# Editing a nanobody against a Microbacterium DUF2958 protein

The surface covered by this nanobody was made mostly of loops, with a few strand residues between them. It belonged to a DUF2958 domain-containing protein from Microbacterium, and it combined a largely polar stretch near the N-terminus with exposed aromatic side chains. All structures and outcomes described here were computed rather than measured, so real binding may differ.

Target sequence: MDHPLRTHRLIPADIELPALGSTEEVPAPDKVIHLRFFSTSGSAYWLLAEYDPETGLAFGFAEVVPGCGEWGCFSVAELSDLFVRRPFPVWIERDFFVTPKPFRCVTR

Starting nanobody: QVQLQESGGGLVQAGGSLRLSCAVSGITVSRASVYWYRQAPGKQRELVAIIFPLDITNYADSAKGRFTISRDNTKNTVYLQMDNLKPEDTAVYYCNARIDDVQYWGQGTQVTVSS

Folding the sequences together gives this model.
């Protein structure tokens, strides 16, 4: 892990996460959110519902532009490598205080 | 050799305040993530607050609005300001620092909140 400022993995080493596609039959408000990632500057965040450790792809809800959140796939590998140096450092962190709960119950 | 030393614990009445300190030597705290954990008798240790590099912070729901984690890089020290304390905050509080995939622990400081 070659990130200059992040001191931990975005995906914890011992976590069991639903596979990609495994919650297809579950309505979006009822999908369980397991992890939250956030940008250290601004308001962008990612809520992870499903994950494939071999590809590094997740399915969940991302709101990169305020008010424009949507369900879709995103790459945790790309988030892990994200680092903007100027005008000041910006990277992606994991919210350590998220416990698994339905999307309708997640504080965004 | 890296050392973390907690201090600032004690006995306080409900509604009171305490400031815990975690003095760090052997590593530069500004490059570390520093965690405050607590453990009450008979309970599992729980994470309370985190300060990441560049003072990015993250809090447990039980701590939001009452606790503030901060860092003084000139003293190589991290603080936990605890306000409006409740009896359920009674625990041993531990600091933990993580840098370069290595973790370091302090020995803990007792906080006791009387009703």
């Amino acid at each position: 892990m070659d990130h200059p400022l992040r001191t931990h993995r975005l995906i914890p080493a011992d976590i069991e996460l639903p596979a990609l596609g495994s919650t297809e039959e579950v309505p979006a408000p009822d999908k369980v959110i397991h992890l939250r990632f956030f940008s250290t500057s601004g308001s962008a965040y990612w809520l992870l519902a499903e994950y494939d450790p071999e590809t590094g792809l997740a399915f969940g809800f991302a709101e990169v532009v305020p008010g424009c959140g949507e369900w879709g796939c995103f790459s945790v590998a790309e988030l892990s490598d994200l680092f903007v140096r100027r005008p000041f450092p910006v990277w992606i962190e994991r919210d350590f205080f998220v416990t698994p709960k339905p999307f309708r119950c997640v504080t965004r | 050799q890296v050392q973390l030393q907690e201090s600032g614990g004690g006995l306080v009445q409900a509604g009171g305040s305490l400031r815990l300190s975690c003095a760090v030597s052997g590593i530069t705290v500004s490059r570390a993530s520093v965690y405050w954990y607590r453990q009450a008798p008979g309970k599992q240790r729980e994470l309370v607050a985190i300060i990441f590099p560049l003072d990015i912070t993250n809090y447990a729901d039980s701590a939001k609005g009452r606790f503030t984690i901060s860092r003084d890089n000139t003293k190589n020290t991290v603080y936990l300001q605890m306000d409006n304390l409740k009896p359920e905050d009674t625990a041993v509080y531990y600091c933990n620092a993580r840098i370069d995939d290595v973790q370091y622990w302090g020995q803990g400081t007792q906080v006791t909140v009387s009703s």

Residues are numbered sequentially along each chain, without an antibody numbering scheme. At the start, the target's F96 and F97 lay against binder Y35 in CDR1, L47 and A60 in the framework, and I50, F52 and N58 in CDR2. Also in CDR2, P53, L54 and I56 covered the target's L5, F38, T40, P89 and W91, while S33 in CDR1 hydrogen-bonded to target T7. Each mutant was compared with its parent, the best design up to that point.

## I50M

The I50M mutant, edited in CDR2, was a predicted regression from the parent. Isoleucine had rested against target F96 and F97, whereas the methionine version could not be placed reliably on the target. Both residues are hydrophobic, so the greater flexibility of methionine may have been the drawback.

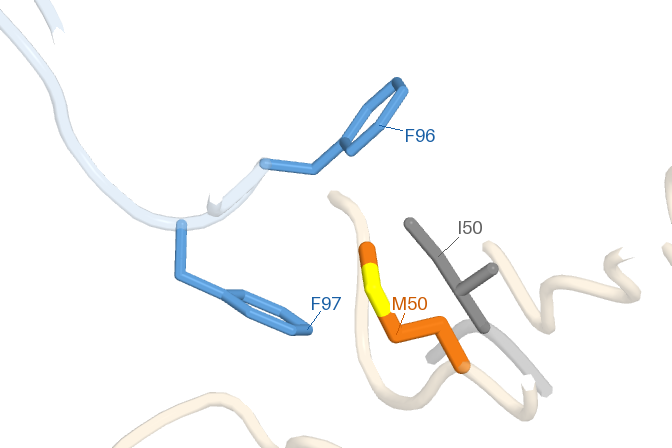
I50M beside target F96 and F97, with the old side chain in gray, the new one in orange and target residues in blue. Each close-up shows one of several predicted models, with close polar atoms joined by dashes; the text counts only contacts that most of the models share.

## I50Y

The computed outcome of I50Y was an improvement in target engagement. Tyrosine kept the contact with target F97 but gave up F96. In CDR3, binder R98 now met target F96 and approached R94, and binder D101 gained a backbone hydrogen bond to target T7. Meanwhile, binder I56 lost target F38, and binder N58 lost target D95. A rigid aromatic ring beside F97 may have encouraged a seating that brought CDR3 into play. This mutant became the parent.

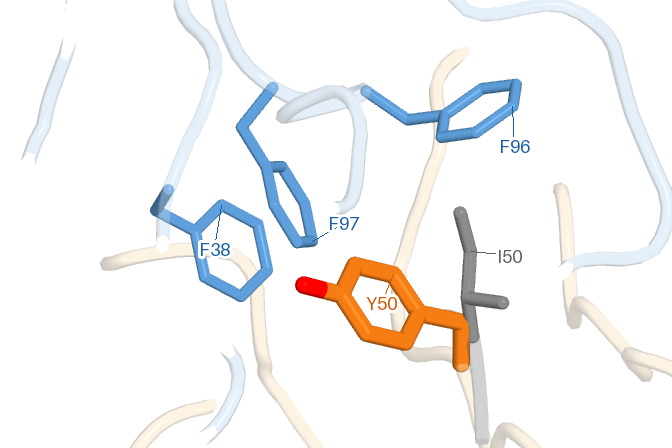
I50Y with target F38, F96 and F97.

## F52K

Predicted binding worsened sharply with F52K. The CDR2 phenylalanine had lain against target H8, E93 and F96, and with lysine no dependable arrangement emerged. Although lysine can pair with glutamate, the cost of burying its charge among rings probably outweighed any attraction to E93.

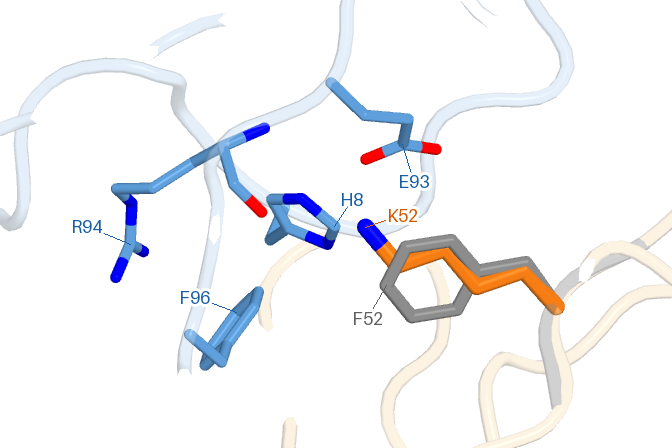
F52K laid onto the parent's pose, with target H8, E93, R94 and F96.

## R98L

The R98L edit in CDR3 was expected to leave the nanobody less able to bind. Arginine had touched target F96 while sitting near the similarly charged R94. Leucine removed that pairing, kept F96, reached target H8 and made a backbone hydrogen bond to target T7, which binder P53 and D100 also now contacted. These apparent gains did not explain the loss, and arginine stayed.

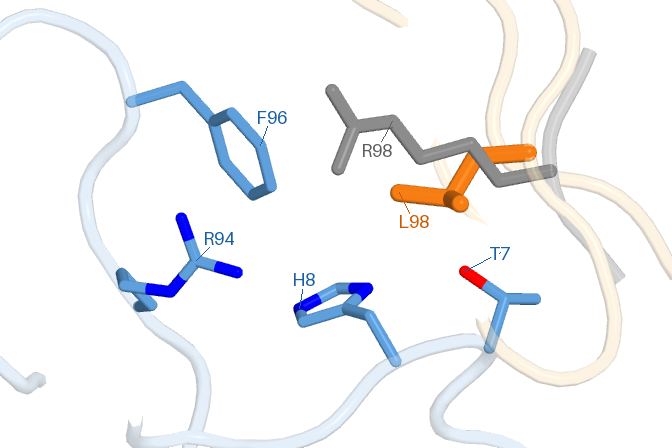
R98L among target T7, H8, R94 and F96.

## Y50Q

Y50Q in the binder weakened modelled binding. Glutamine still reached target F97, as tyrosine had, but nearby binder F52 came away from target H8 and F96. The broad tyrosine ring may have supported the surrounding CDR2 packing in a way that a flexible, polar amide could not.

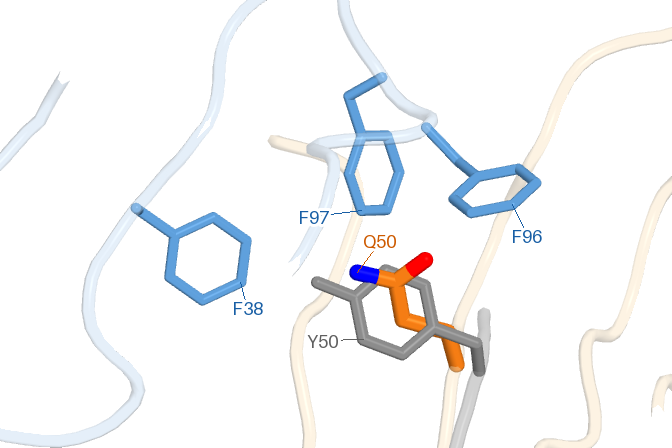
Y50Q beside target F38, F96 and F97.

## R31H

Consider R31H in CDR1, which hurt predicted binding. Arginine only grazed target T7, and histidine did the same. The edit shortened the side chain and largely removed its positive charge, but the contacts offered no clear reason for the decline.

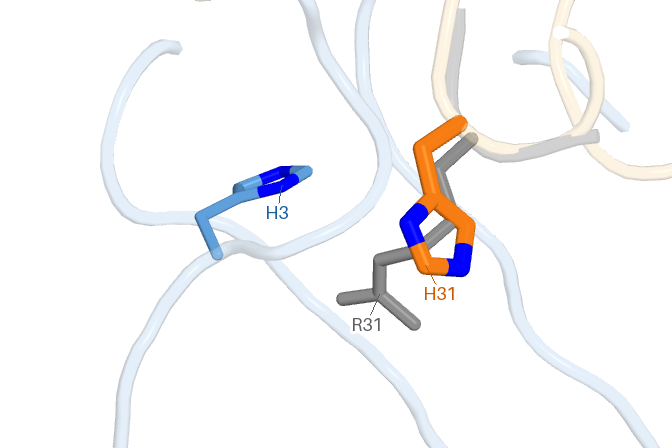
R31H shown with target H3.

## S33A

The S33A mutant was a large predicted regression from the parent. This CDR1 serine had both nestled against target T7 and hydrogen-bonded to it, and the alanine version had no trustworthy placement. Since alanine differs only by lacking the hydroxyl, that hydrogen bond was probably an important anchor.

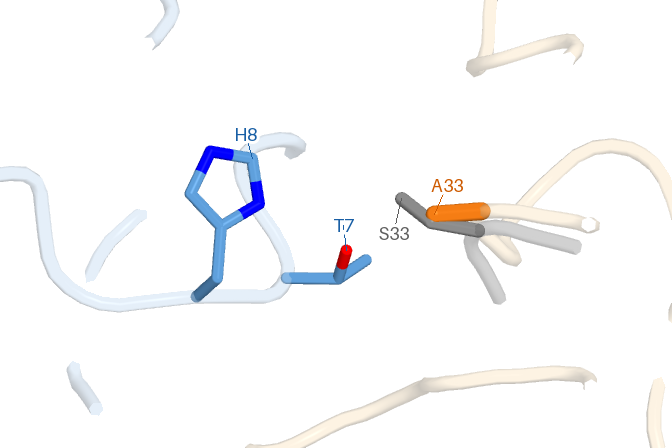
S33A next to target T7 and H8.

## Y59I

The computed outcome of Y59I was essentially no change in engagement. Both side chains at this CDR2 position merely brushed target F97, although elsewhere binder D101 lost its packing against target R9. Position 59 seemed peripheral enough to accept either residue, and the parent kept its tyrosine.

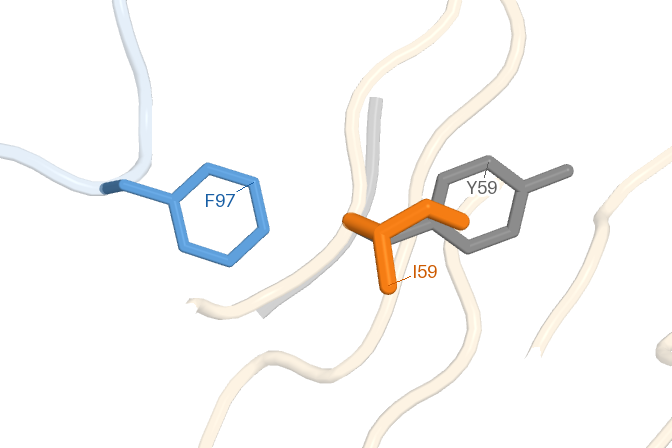
Y59I near target F97.

## D101G

Modelled binding worsened greatly with D101G. The CDR3 aspartate had formed a salt bridge with target R9, hydrogen-bonded to the backbones of T7 and R9, and lain against H8 and R9. With glycine, the complex could not be predicted with confidence. Removing the carboxylate and loosening the backbone likely undid this polar network.

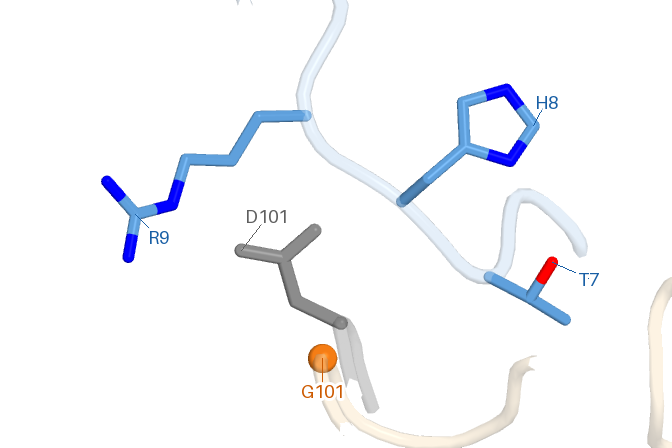
D101G laid onto the parent's pose, with target T7, H8 and R9.

## D101Y

The D101Y mutant was expected to be far less able to bind. Where aspartate had engaged target T7, H8 and R9, tyrosine gave no convincing binding mode. Together with the glycine result, this suggested that the site called for a compact, negatively charged group, for which bulk and a hydroxyl were no substitute.

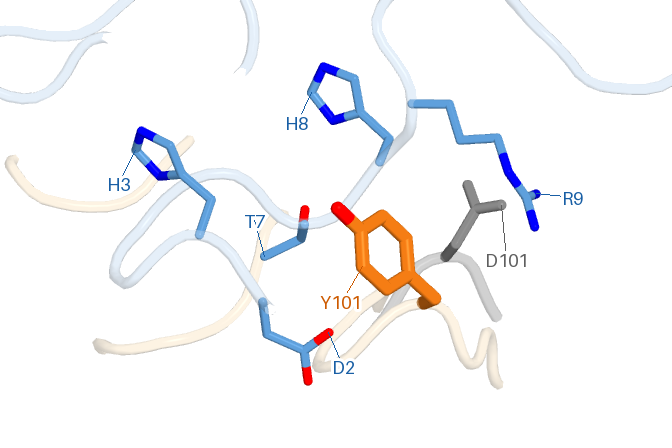
D101Y with target D2, H3, T7, H8 and R9.

## R98K

R98K in the binder severely weakened predicted binding. Arginine had leaned on target F96 near R94, but with lysine the nanobody's position became uncertain. Positive charge alone was evidently insufficient. The flat end of arginine, or the branched end of leucine, may offer F96 a better packing surface than lysine does.

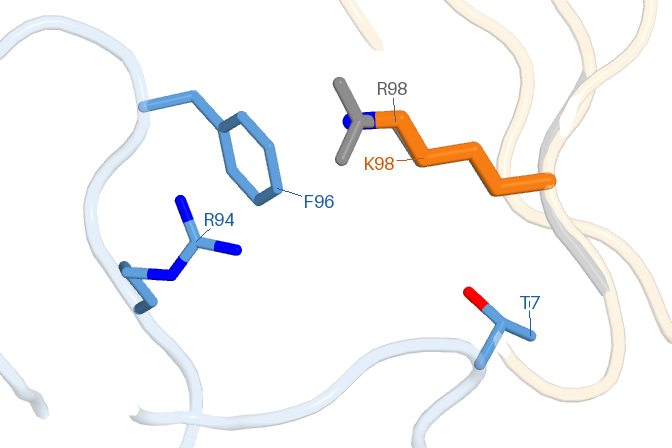
R98K beside target T7, R94 and F96.

## I99N

Consider I99N in CDR3, which hurt computed binding. Neither isoleucine nor asparagine made more than glancing contact with target T7, yet binder S33 lost its packing on that residue. The effect may have been indirect, with the hydrophobic isoleucine helping to hold the binder's loops in place.

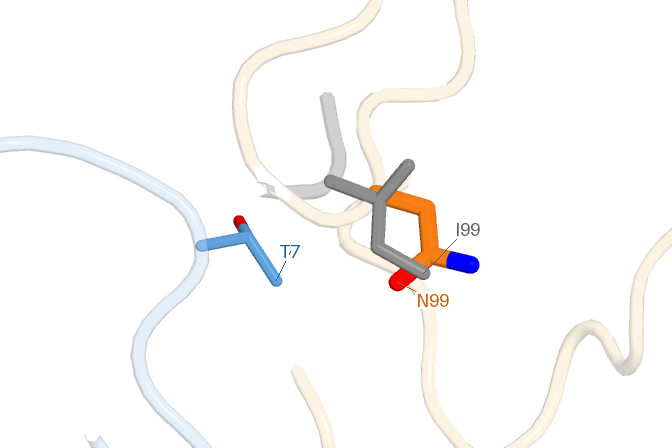
I99N near target T7.

## R31Y

The R31Y mutant was a predicted step back from the parent. Tyrosine, like arginine, only skimmed target T7, so direct contacts again left the result unexplained. Both ring replacements had fared worse, hinting that the charge or flexibility of arginine was useful in CDR1.

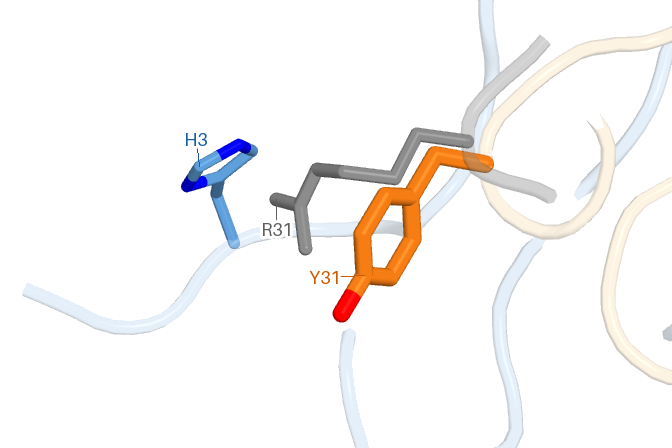
R31Y shown with target H3.

## F52L

The modelled outcome of F52L was improved engagement. Phenylalanine had contacted target H8, E93 and F96, whereas leucine touched only E93. A smaller side chain that was still hydrophobic may have let CDR2 settle more comfortably, although the lost contacts did not themselves explain a gain. The new parent carried I50Y/F52L.

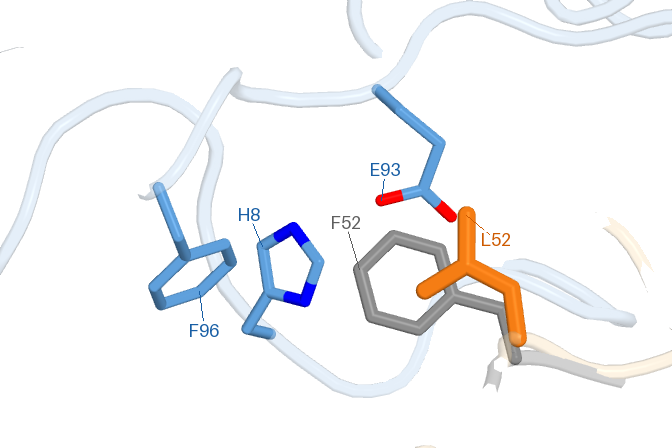
F52L among target H8, E93 and F96.

## N58V

Predicted binding improved with N58V in CDR2. Both asparagine and valine lay against target F97. Asparagine had lost its hydrogen bond to target D95 when I50Y was introduced, so a nonpolar side chain probably made a better neighbor for the aromatic ring that remained. The parent became I50Y/F52L/N58V.

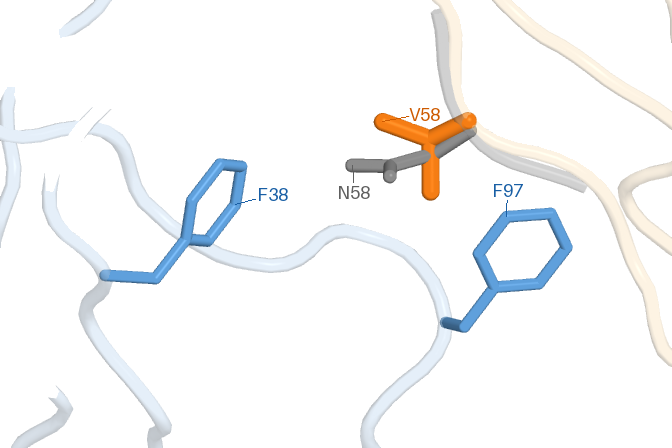
N58V beside target F38 and F97.

## L52Y

The L52Y edit was expected to leave the nanobody much less able to bind. Leucine had rested against target E93, and the tyrosine mutant found no reliable fit. Because phenylalanine had been tolerated in earlier parents, the ring alone was an unlikely cause. The added hydroxyl may have crowded the site or been buried without a partner.

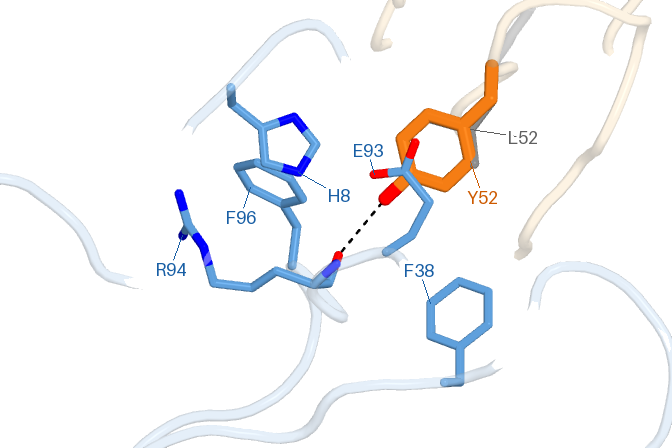
L52Y with target H8, F38, E93, R94 and F96.

## S33N

S33N in the binder greatly weakened computed binding. Asparagine exchanged serine's hydrogen bond and packing with target T7 for a hydrogen bond to target H8, while binder D100 gained a backbone hydrogen bond to T7. Read alongside S33A, this suggested that a small hydroxyl directed at T7 mattered more than hydrogen bonding in general.

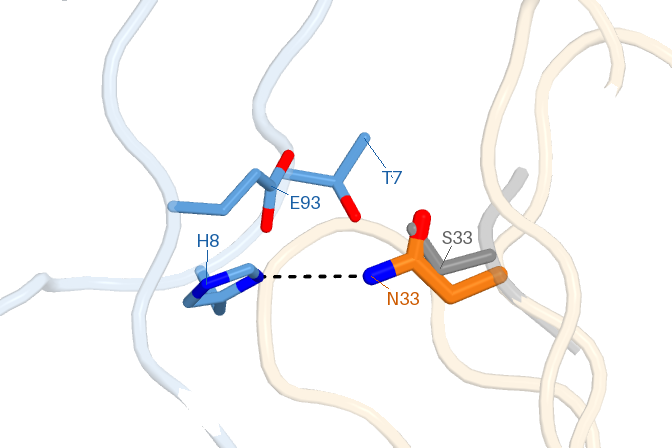
S33N beside target T7, H8 and E93.

## R98L on the I50Y/F52L/N58V parent

Consider R98L again, which on this parent left predicted binding about the same. Leucine kept arginine's contact with target F96, removed the charge near R94, packed against target T7 and H8, and made a backbone hydrogen bond to T7. The edit was not carried forward. It had been harmful before F52L/N58V, so its effect appeared to depend on the rest of the interface.

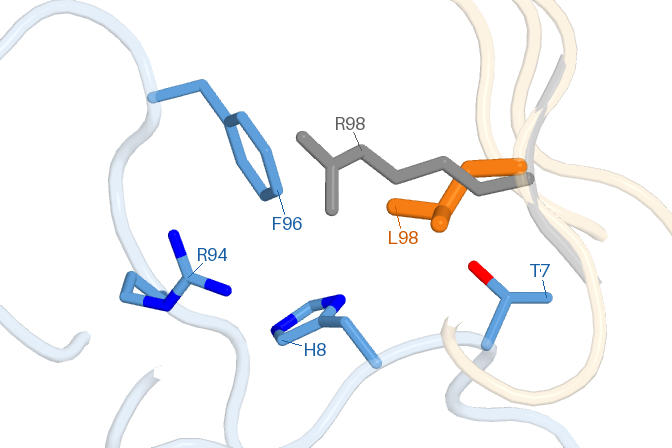
R98L with target T7, H8, R94 and F96.

## The final design

The best design overall was I50Y/F52L/N58V: QVQLQESGGGLVQAGGSLRLSCAVSGITVSRASVYWYRQAPGKQRELVAYILPLDITVYADSAKGRFTISRDNTKNTVYLQMDNLKPEDTAVYYCNARIDDVQYWGQGTQVTVSS

It was predicted to be a far better binder than the starting nanobody, with moderate confidence in the modelled interface. All of its edits lay in CDR2. In this complex, binder Y50 lay against both target F96 and F97 and hydrogen-bonded to the backbone of F96.

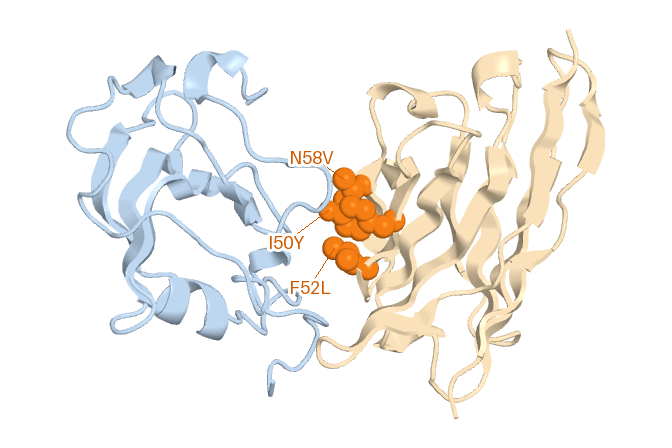
The whole final complex, with the target in pale blue, the binder in pale orange and the I50Y/F52L/N58V side chains as orange spheres.

## What this target wants from a binder

The predictions favored a largely hydrophobic cover over target F96 and F97, with tyrosine at binder position 50 and valine at 58, supported by Y35, L47 and A60. Methionine and glutamine were setbacks at 50. Binder position 52, against target E93, did best with a medium-sized nonpolar leucine, tolerated phenylalanine, and fared very poorly with lysine or tyrosine. Binder P53, L54 and I56 covered the patch around target L5 and W91, but alternatives there went untested.

Along target T7, H8 and R9, the predictions favored short, precisely placed polar groups: serine at binder position 33 for T7, and aspartate at 101 for R9. Both smaller and larger replacements carried heavy predicted costs.

At binder position 98, they supported arginine against target F96 despite the nearby R94. Leucine matched it only in the later parent, and lysine was the residue to avoid. They also favored keeping binder R31 and I99, even though these made little direct contact with the target.